# Designing a minibinder for a PemK/MazF toxin

The target is a PemK/MazF family toxin, or one domain of it, from a *Deinococcus* type II toxin-antitoxin system. The site combines hydrophobic side chains with exposed backbone and a few polar groups. All structures and binding effects here are computed, and none has been tested experimentally.

Target sequence: MTSLIGAVLKVDLPEARPRGIEQARPRPAIVVGVPDLIAPQKYPGLIVVPLTSKVEKYGDFDRRLYPILPQDVGGLTTVSIALCPQVRFIGASRVQAYLGHLPADDIEIIRAALRQMLAL

Starting binder, 83 residues: MKNLEYIELKVRLLEVATRYRRAAEELGEDDEERLFDELLELVRSFGPEEVEEFFEKIRRKFGGESESVREFIEEFEEILREF

Backbone model:
Amino acid sequence: MTSLIGAVLKVDLPEARPRGIEQARPRPAIVVGVPDLIAPQKYPGLIVVPLTSKVEKYGDFDRRLYPILPQDVGGLTTVSIALCPQVRFIGASRVQAYLGHLPADDIEIIRAALRQMLAL
Amino acid sequence: MKNLEYIELKVRLLEVATRYRRAAEELGEDDEERLFDELLELVRSFGPEEVEEFFEKIRRKFGGESESVREFIEEFEEILREF
């Protein structure tokens, strides 16, 4: 494994309280941040972007914020959409599996989306 | 163990155990599949303060089960030596 950034993991996302539009339950997600790389944290955690295979639900969404990942990239078995606006922190205890690692080009697409939406 | 080391260890162990589980599945080795399903569950559940105790538990419980499990334990030990 080369780096935590760009890893595709199966993660257990908690249901929002109160219930919202956020993704929940186990699903693939891309690691986009590791706070411990900058400074030691009290609790181990990761910053992730969840993925969905429900292409029809997000078919009209802007691809700049909802980029498409082809199947067989990063260990994915179906075409997936990265839900960059739903970037979130998770505790490391929620990591359930390692699926693969994105190529650099796909990681950069995700980074570009995050950079734009966070005004960085 | 530091958080970064723990996160990396957990992700690497999940990767390794998954690789062996997939290999067993492709060969139709049902007993081996069950062993790695159990190992995966244990890797999901251990915490950063439990790493040494977890390693001894895995070695003791699974060390004699199969060649693949012994190789997994060797990879686990090698990862620990990196830290």

The site includes the target's L4 and L9, the stretch from D36 to L46, and another from A92 to L99. The starting binder meets it mainly with helix 1, joined by R44 from helix 2. Each variant is built on the running best and compared with it.

## T18N/L35A/R44A

What happens when T18N in helix 1 joins L35A and R44A in helix 2?

The variant ranks about the same and is not kept. Binder A44 still rests against target Q96 but loses the arginine's hydrogen bond to its backbone. Binder K10 gains a bond to the target's V95 backbone, N18 grazes target Y98, and position 35 stays out of contact. The arginine appears dispensable, though effects may cancel.

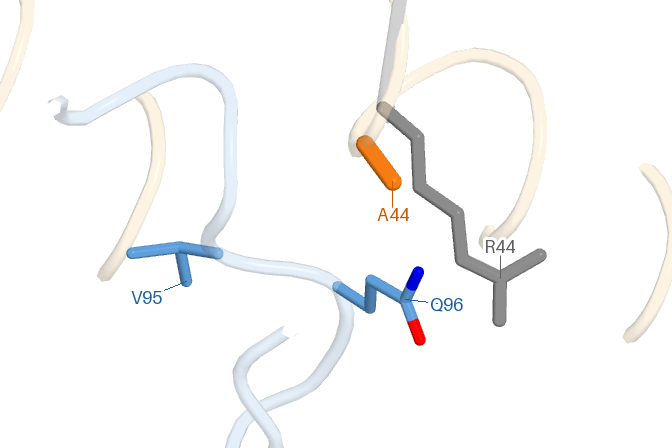
R44A near target V95 and Q96, with the old side chain gray, the new one orange and target residues blue. Dashes in these pictures mark polar contacts in a single prediction; the text goes by what most predictions agree on, which may be fewer bonds.

## N3D/L4R/L14Q/E15D

How do these helix 1 mutations affect the ranking?

The variant ranks far worse, and its placement becomes uncertain. In the running best, binder N3 hydrogen-bonds to target D36 and the Q41 backbone. An aspartate there could repel D36, while L4R and L14Q make hydrophobic contacts polar and E15D shortens the reach toward target Y98.

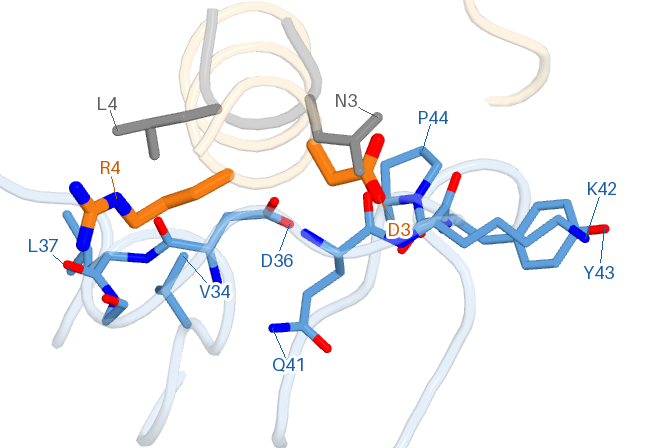
N3D/L4R overlaid on the earlier pose, near target D36, L37 and P44.

## N3D/Y6F/L14F

What if N3D comes with phenylalanines at binder positions 6 and 14?

Predicted binding is far weaker, with no reliable docking. Y6F keeps the ring that lay against target P44, whereas L14F adds bulk beside target Q96 and A97. Crowding there or repulsion from target D36 could be responsible.

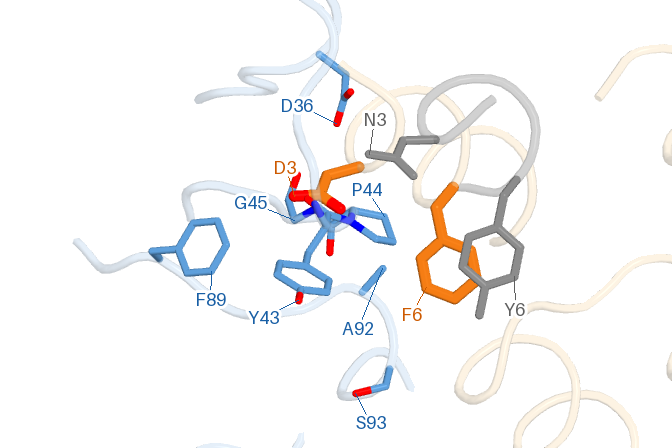
N3D/Y6F overlaid on the earlier pose, near target D36, P44 and A92.

## L4I/I7R/V11L/R12K

How does the binder respond to an arginine at position 7 amid conservative swaps?

It underperforms badly in silico, and its position is unresolved. Binder I7 normally nestles against target L4, P44 and L46, with V11 beside target M1, L4 and L9. Burying a charge in this nonpolar patch is a likely cost, though the other mutations may contribute.

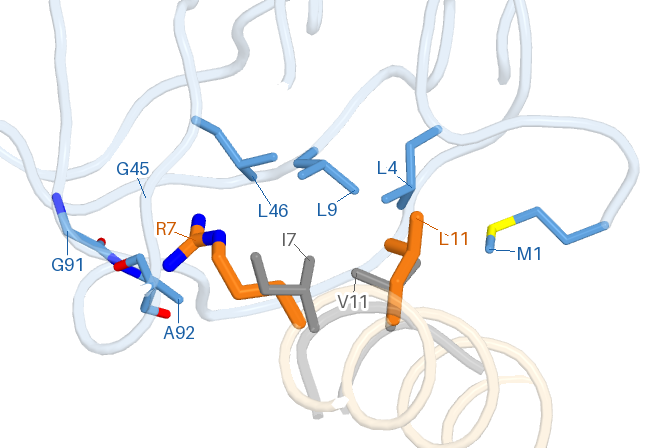
I7R/V11L overlaid on the earlier pose, near target L4, L9 and L46.

## I7W

What does tryptophan alone do at binder position 7?

It is predicted to weaken binding. W7 retains the isoleucine's partners, reaches target G45, A92 and V95, and hydrogen-bonds to target D36. However, binder K10 loses its bond to the target's A92 backbone. The large ring may shift the helix, so extra contact need not mean a better fit.

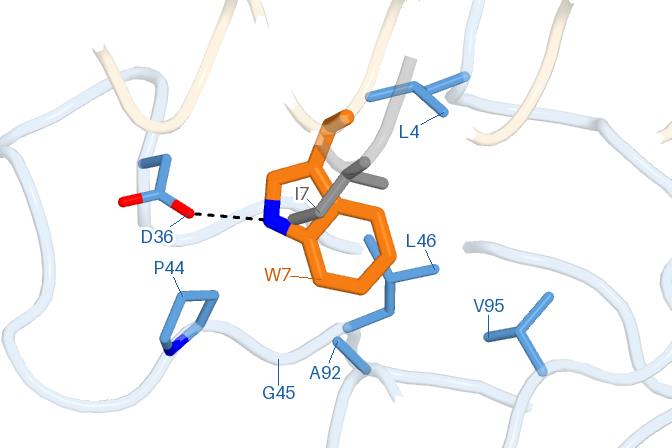
I7W among target L4, D36, P44, L46 and A92.

## L4A/V11L/E15Y/R44E

How do mutations along helix 1 fare alongside an acid at position 44?

The variant is far inferior by the score and has no dependable pose. L4A trims the side chain touching target L37, while V11L and E15Y add bulk near target L9 and Y98. R44E cannot donate the arginine's hydrogen bond to target Q96. Their separate costs are unknown.

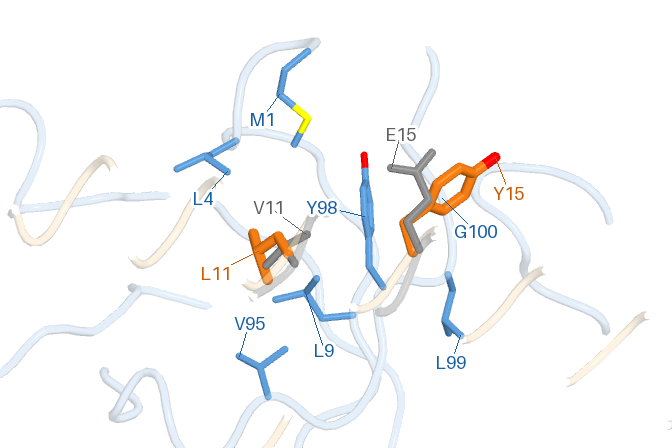
V11L/E15Y near target L4, L9 and Y98.

## N3D/E8F/L14A/E15K

What follows from altering charge and size along helix 1?

The ranking falls sharply, and the complex cannot be modeled with confidence. Binder E8 has no stable contact to lose, but L14A removes most of the side chain covering target Q96 and A97. N3D again puts an acid near target D36, and E15K reverses the charge beside target Y98.

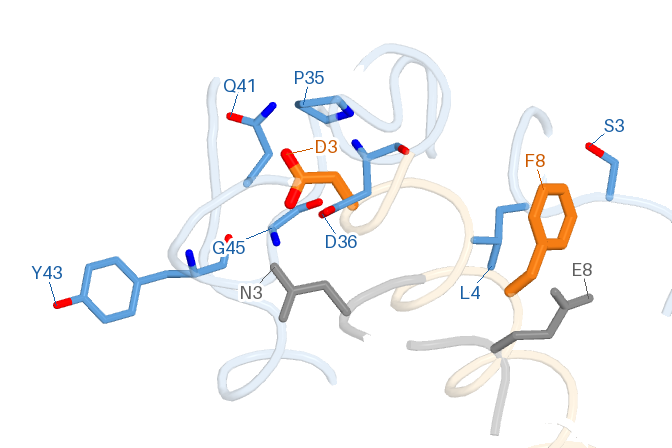
N3D/E8F overlaid on the earlier pose, near target L4, D36 and Q41.

## V11I/L14V/R44Q

What happens when binder positions 11 and 14 stay aliphatic and 44 stays polar?

This variant ranks worse, with an uncertain binding mode. V11I adds a carbon near target L4 and L9, while L14V and R44Q shorten side chains that meet target Q96. Shape may matter here as well as chemical class.

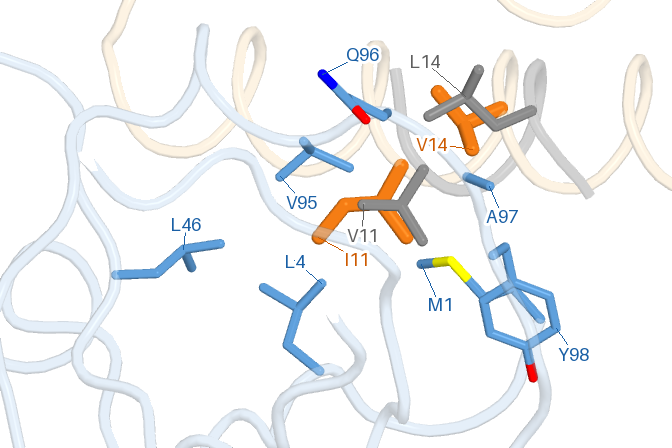
V11I/L14V near target L4, Q96, A97 and Y98.

## E8W/K10R/L14Q

How does the binder fare with tryptophan at 8, arginine at 10 and glutamine at 14?

Predicted binding is much weaker, and no clear pose emerges. K10R keeps the charge but reshapes the group that bonds to the target's A92 backbone. L14Q brings an amide to a hydrophobic contact with target A97, and E8W adds bulk where no contact is established.

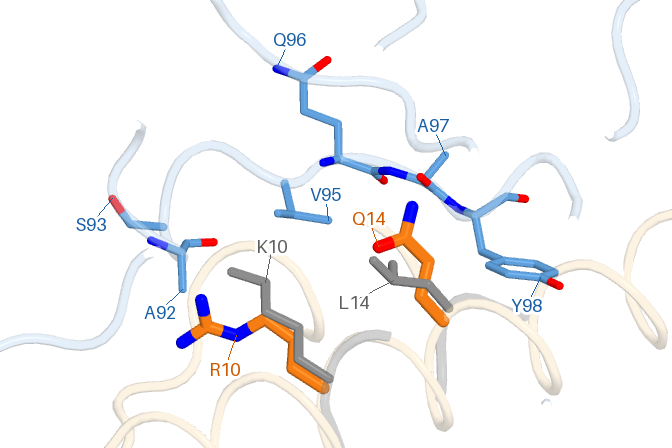
L14Q/K10R overlaid on the earlier pose, near target A92, Q96 and A97.

## L4F/Y6I/K10F

What comes of placing these hydrophobic residues early in helix 1?

The variant ranks far worse and cannot be placed reliably. Phenylalanine cannot make binder K10's side-chain hydrogen bond to target A92. Y6I also removes the ring against target P44, and L4F enlarges the residue at target L37.

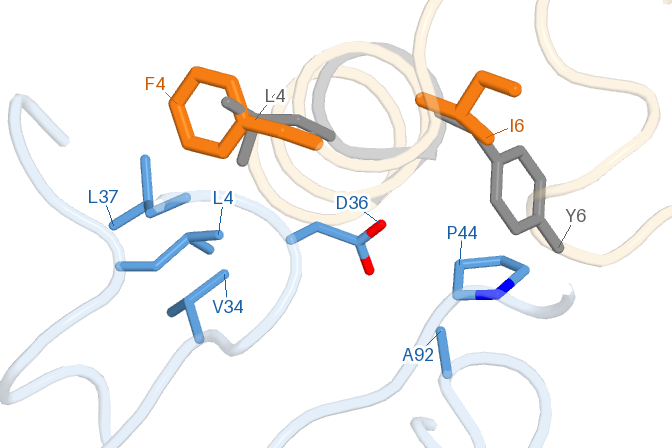
L4F/Y6I near target L37, P44 and A92.

## N3D/L4Q/I7V/E15K

How does a shorter residue at position 7 perform with these polar substitutions?

The combination greatly underperforms in silico, leaving the docking in doubt. Valine may underfill the space at target L4 and L46, and L4Q puts an amide against target L37. N3D and E15K recur, again in company, so neither can be blamed individually.

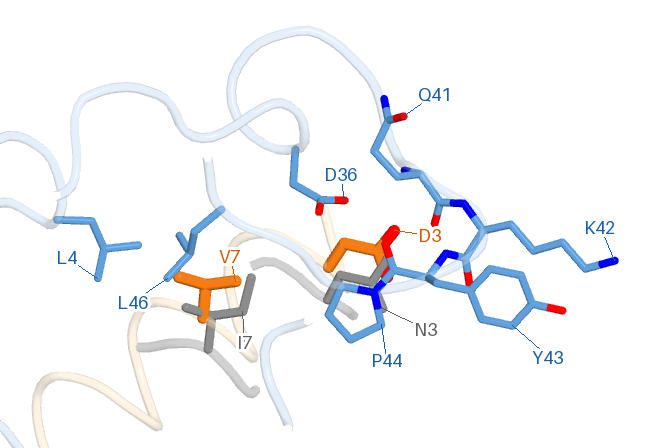
I7V/N3D overlaid on the earlier pose, near target D36, P44 and L46.

## I7M/E8F/K10S/L14N

What if methionine and phenylalanine enter helix 1 along with small polar residues?

The variant is predicted to weaken binding greatly, and its pose is unsettled. Serine probably cannot reach the target's A92 backbone as lysine does, and asparagine offers target A97 less nonpolar surface than leucine. I7M stays hydrophobic but is more flexible.

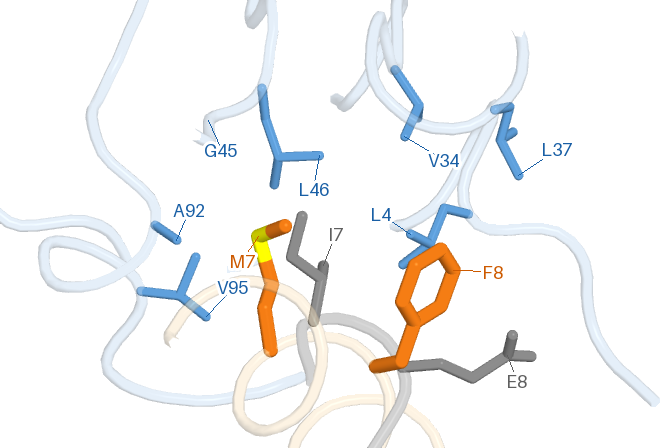
I7M/E8F near target L4, L37 and L46.

## Y6F/K10F/L14I/R44K

How does K10F fare when its companions are conservative?

The result is far inferior by the score, with no trustworthy placement. Losing the lysine's bond to target A92 is a plausible cause. Yet L14I moves a branch beside target Q96 and A97, and Y6F and R44K also alter contact residues.

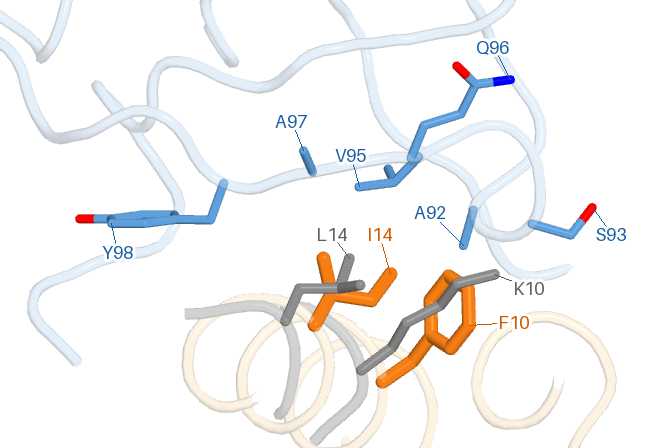
L14I/K10F near target A92, Q96 and A97.

## L40E/R44A/R59K/K61R

What is the effect of mutating helices 2 and 3 together?

The variant outperforms the start in silico and becomes the running best. Binder E40 now brushes target Q96, while A44 keeps contact with Q96 without the arginine's hydrogen bond. Positions 59 and 61 stay off the target. Helix 2 may sit more comfortably, but the contacts do not single out a cause.

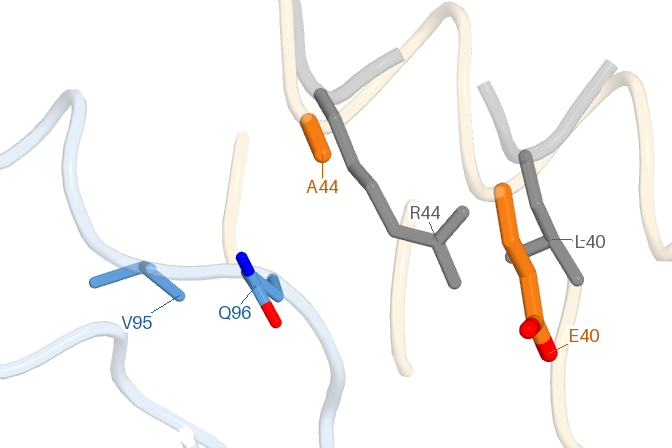
R44A/L40E beside target V95 and Q96.

## T18N

What does T18N do alone on this background?

Predicted binding is stronger, and the mutation is carried forward. Binder T18 only skims target Y98, whereas N18 lightly meets both Y98 and L99. The amide may suit this edge of the site, though the contacts are faint. The earlier tie involving T18N suggests that its context matters.

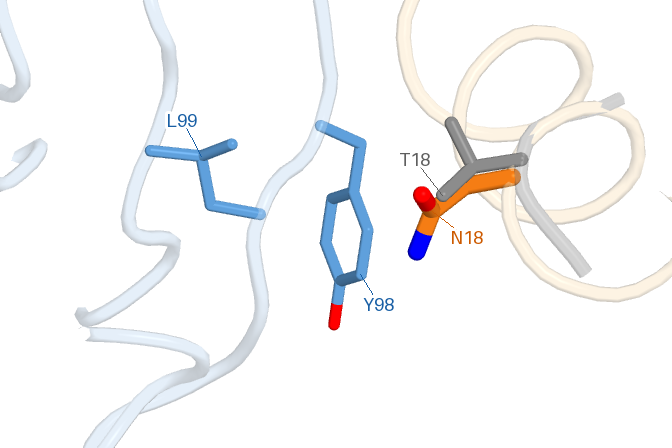
T18N beside target Y98 and L99.

## A23E/D31R/S68A

How do mutations spread over helices 1, 2 and 4 compare?

The ranking is essentially unchanged, so the running best stands. None of these positions holds a contact with the target before or after, which may explain why the charge changes are tolerated.

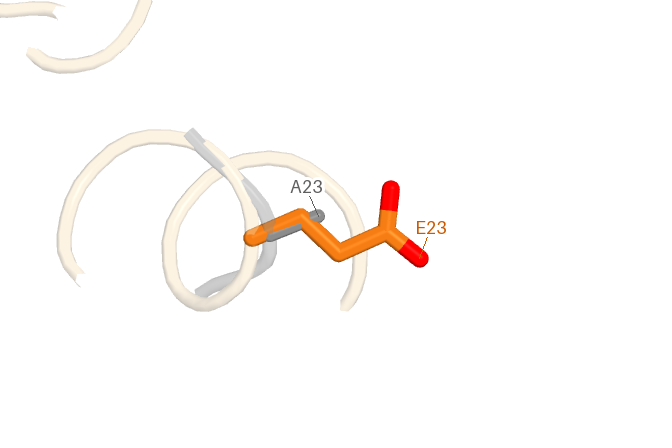
A23E, with no target residue close enough to draw.

## A17V/R22K/E32V

What happens when two valines accompany an arginine-to-lysine swap?

This variant is superior by the score and takes over as the running best. Neither valine engages the target. Binder K22 still grazes target L99 but gives up the arginine's faint touch on G75, and binder E40 now rests against target A97. The helices may have settled differently, but no one mutation can take the credit.

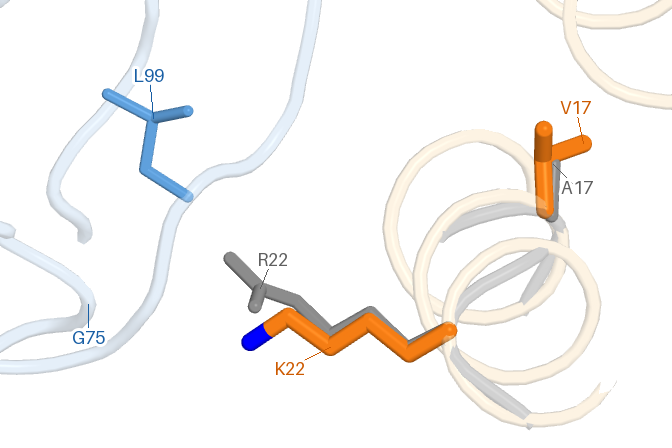
R22K/A17V, with target G75 and L99.

## D30R

What does reversing this charge in helix 2 do?

Predicted binding is about the same, and the mutation is not retained. Position 30 stays clear of the target with either side chain. Binder E8 picks up a contact with target M1, without evident benefit.

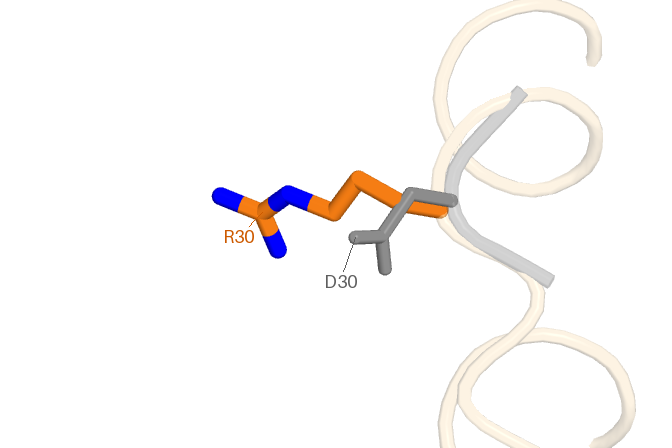
D30R, with no target residue near enough to show.

## N3Y

How does tyrosine compare with asparagine at binder position 3?

It underperforms in silico and is dropped. The ring lies against target K42, Y43 and P44, but the hydrogen bonds to target D36 and the Q41 backbone disappear. As with I7W, binder K10 loses its bond to target A92. A compact amide seems to suit this spot better.

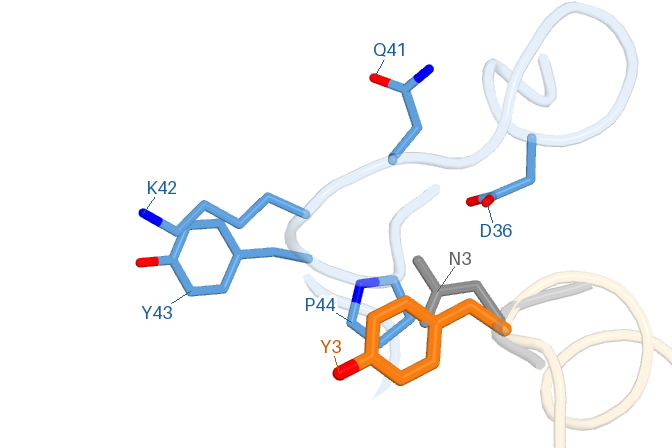
N3Y near target D36, Q41, K42, Y43 and P44.

## What the target asks of a binder

The overall best carries A17V/T18N/R22K/E32V/L40E/R44A/R59K/K61R. It ranks far better than the start, and its interface is predicted with confidence.

Final binder: MKNLEYIELKVRLLEVVNRYRKAAEELGEDDVERLFDELEELVASFGPEEVEEFFEKIKRRFGGESESVREFIEEFEEILREF

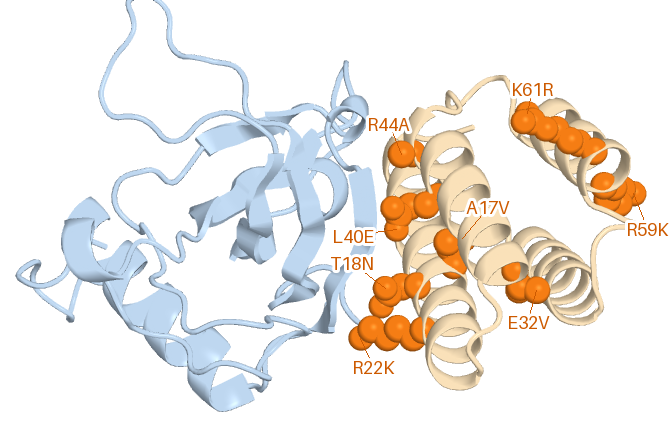
The final complex, with the target pale blue, the binder pale orange and side chains that differ from the start as orange spheres.

The predictions favor preserving the contact face of helix 1. Binder N3 supplies an amide for target D36 and the Q41 backbone, and K10 a long donor for the A92 backbone. Hydrophobic residues of matching size fill out the face: binder L4 at target L37, Y6 at P44, I7 at L4, P44 and L46, V11 at L4 and L9, and L14 at Q96 through Y98. Binder E15 also lies against target Y98.

The gains come around this face. The models favor asparagine at binder position 18 and accept E40 and A44 against target A97 and Q96, with no need for the original arginine's hydrogen bond.

They disfavor tyrosine at position 3 and tryptophan at 7, each tested alone. An acid near target D36, charge in the hydrophobic patch, and replacement of binder K10 or L14 also look risky, although that evidence comes only from combined mutations.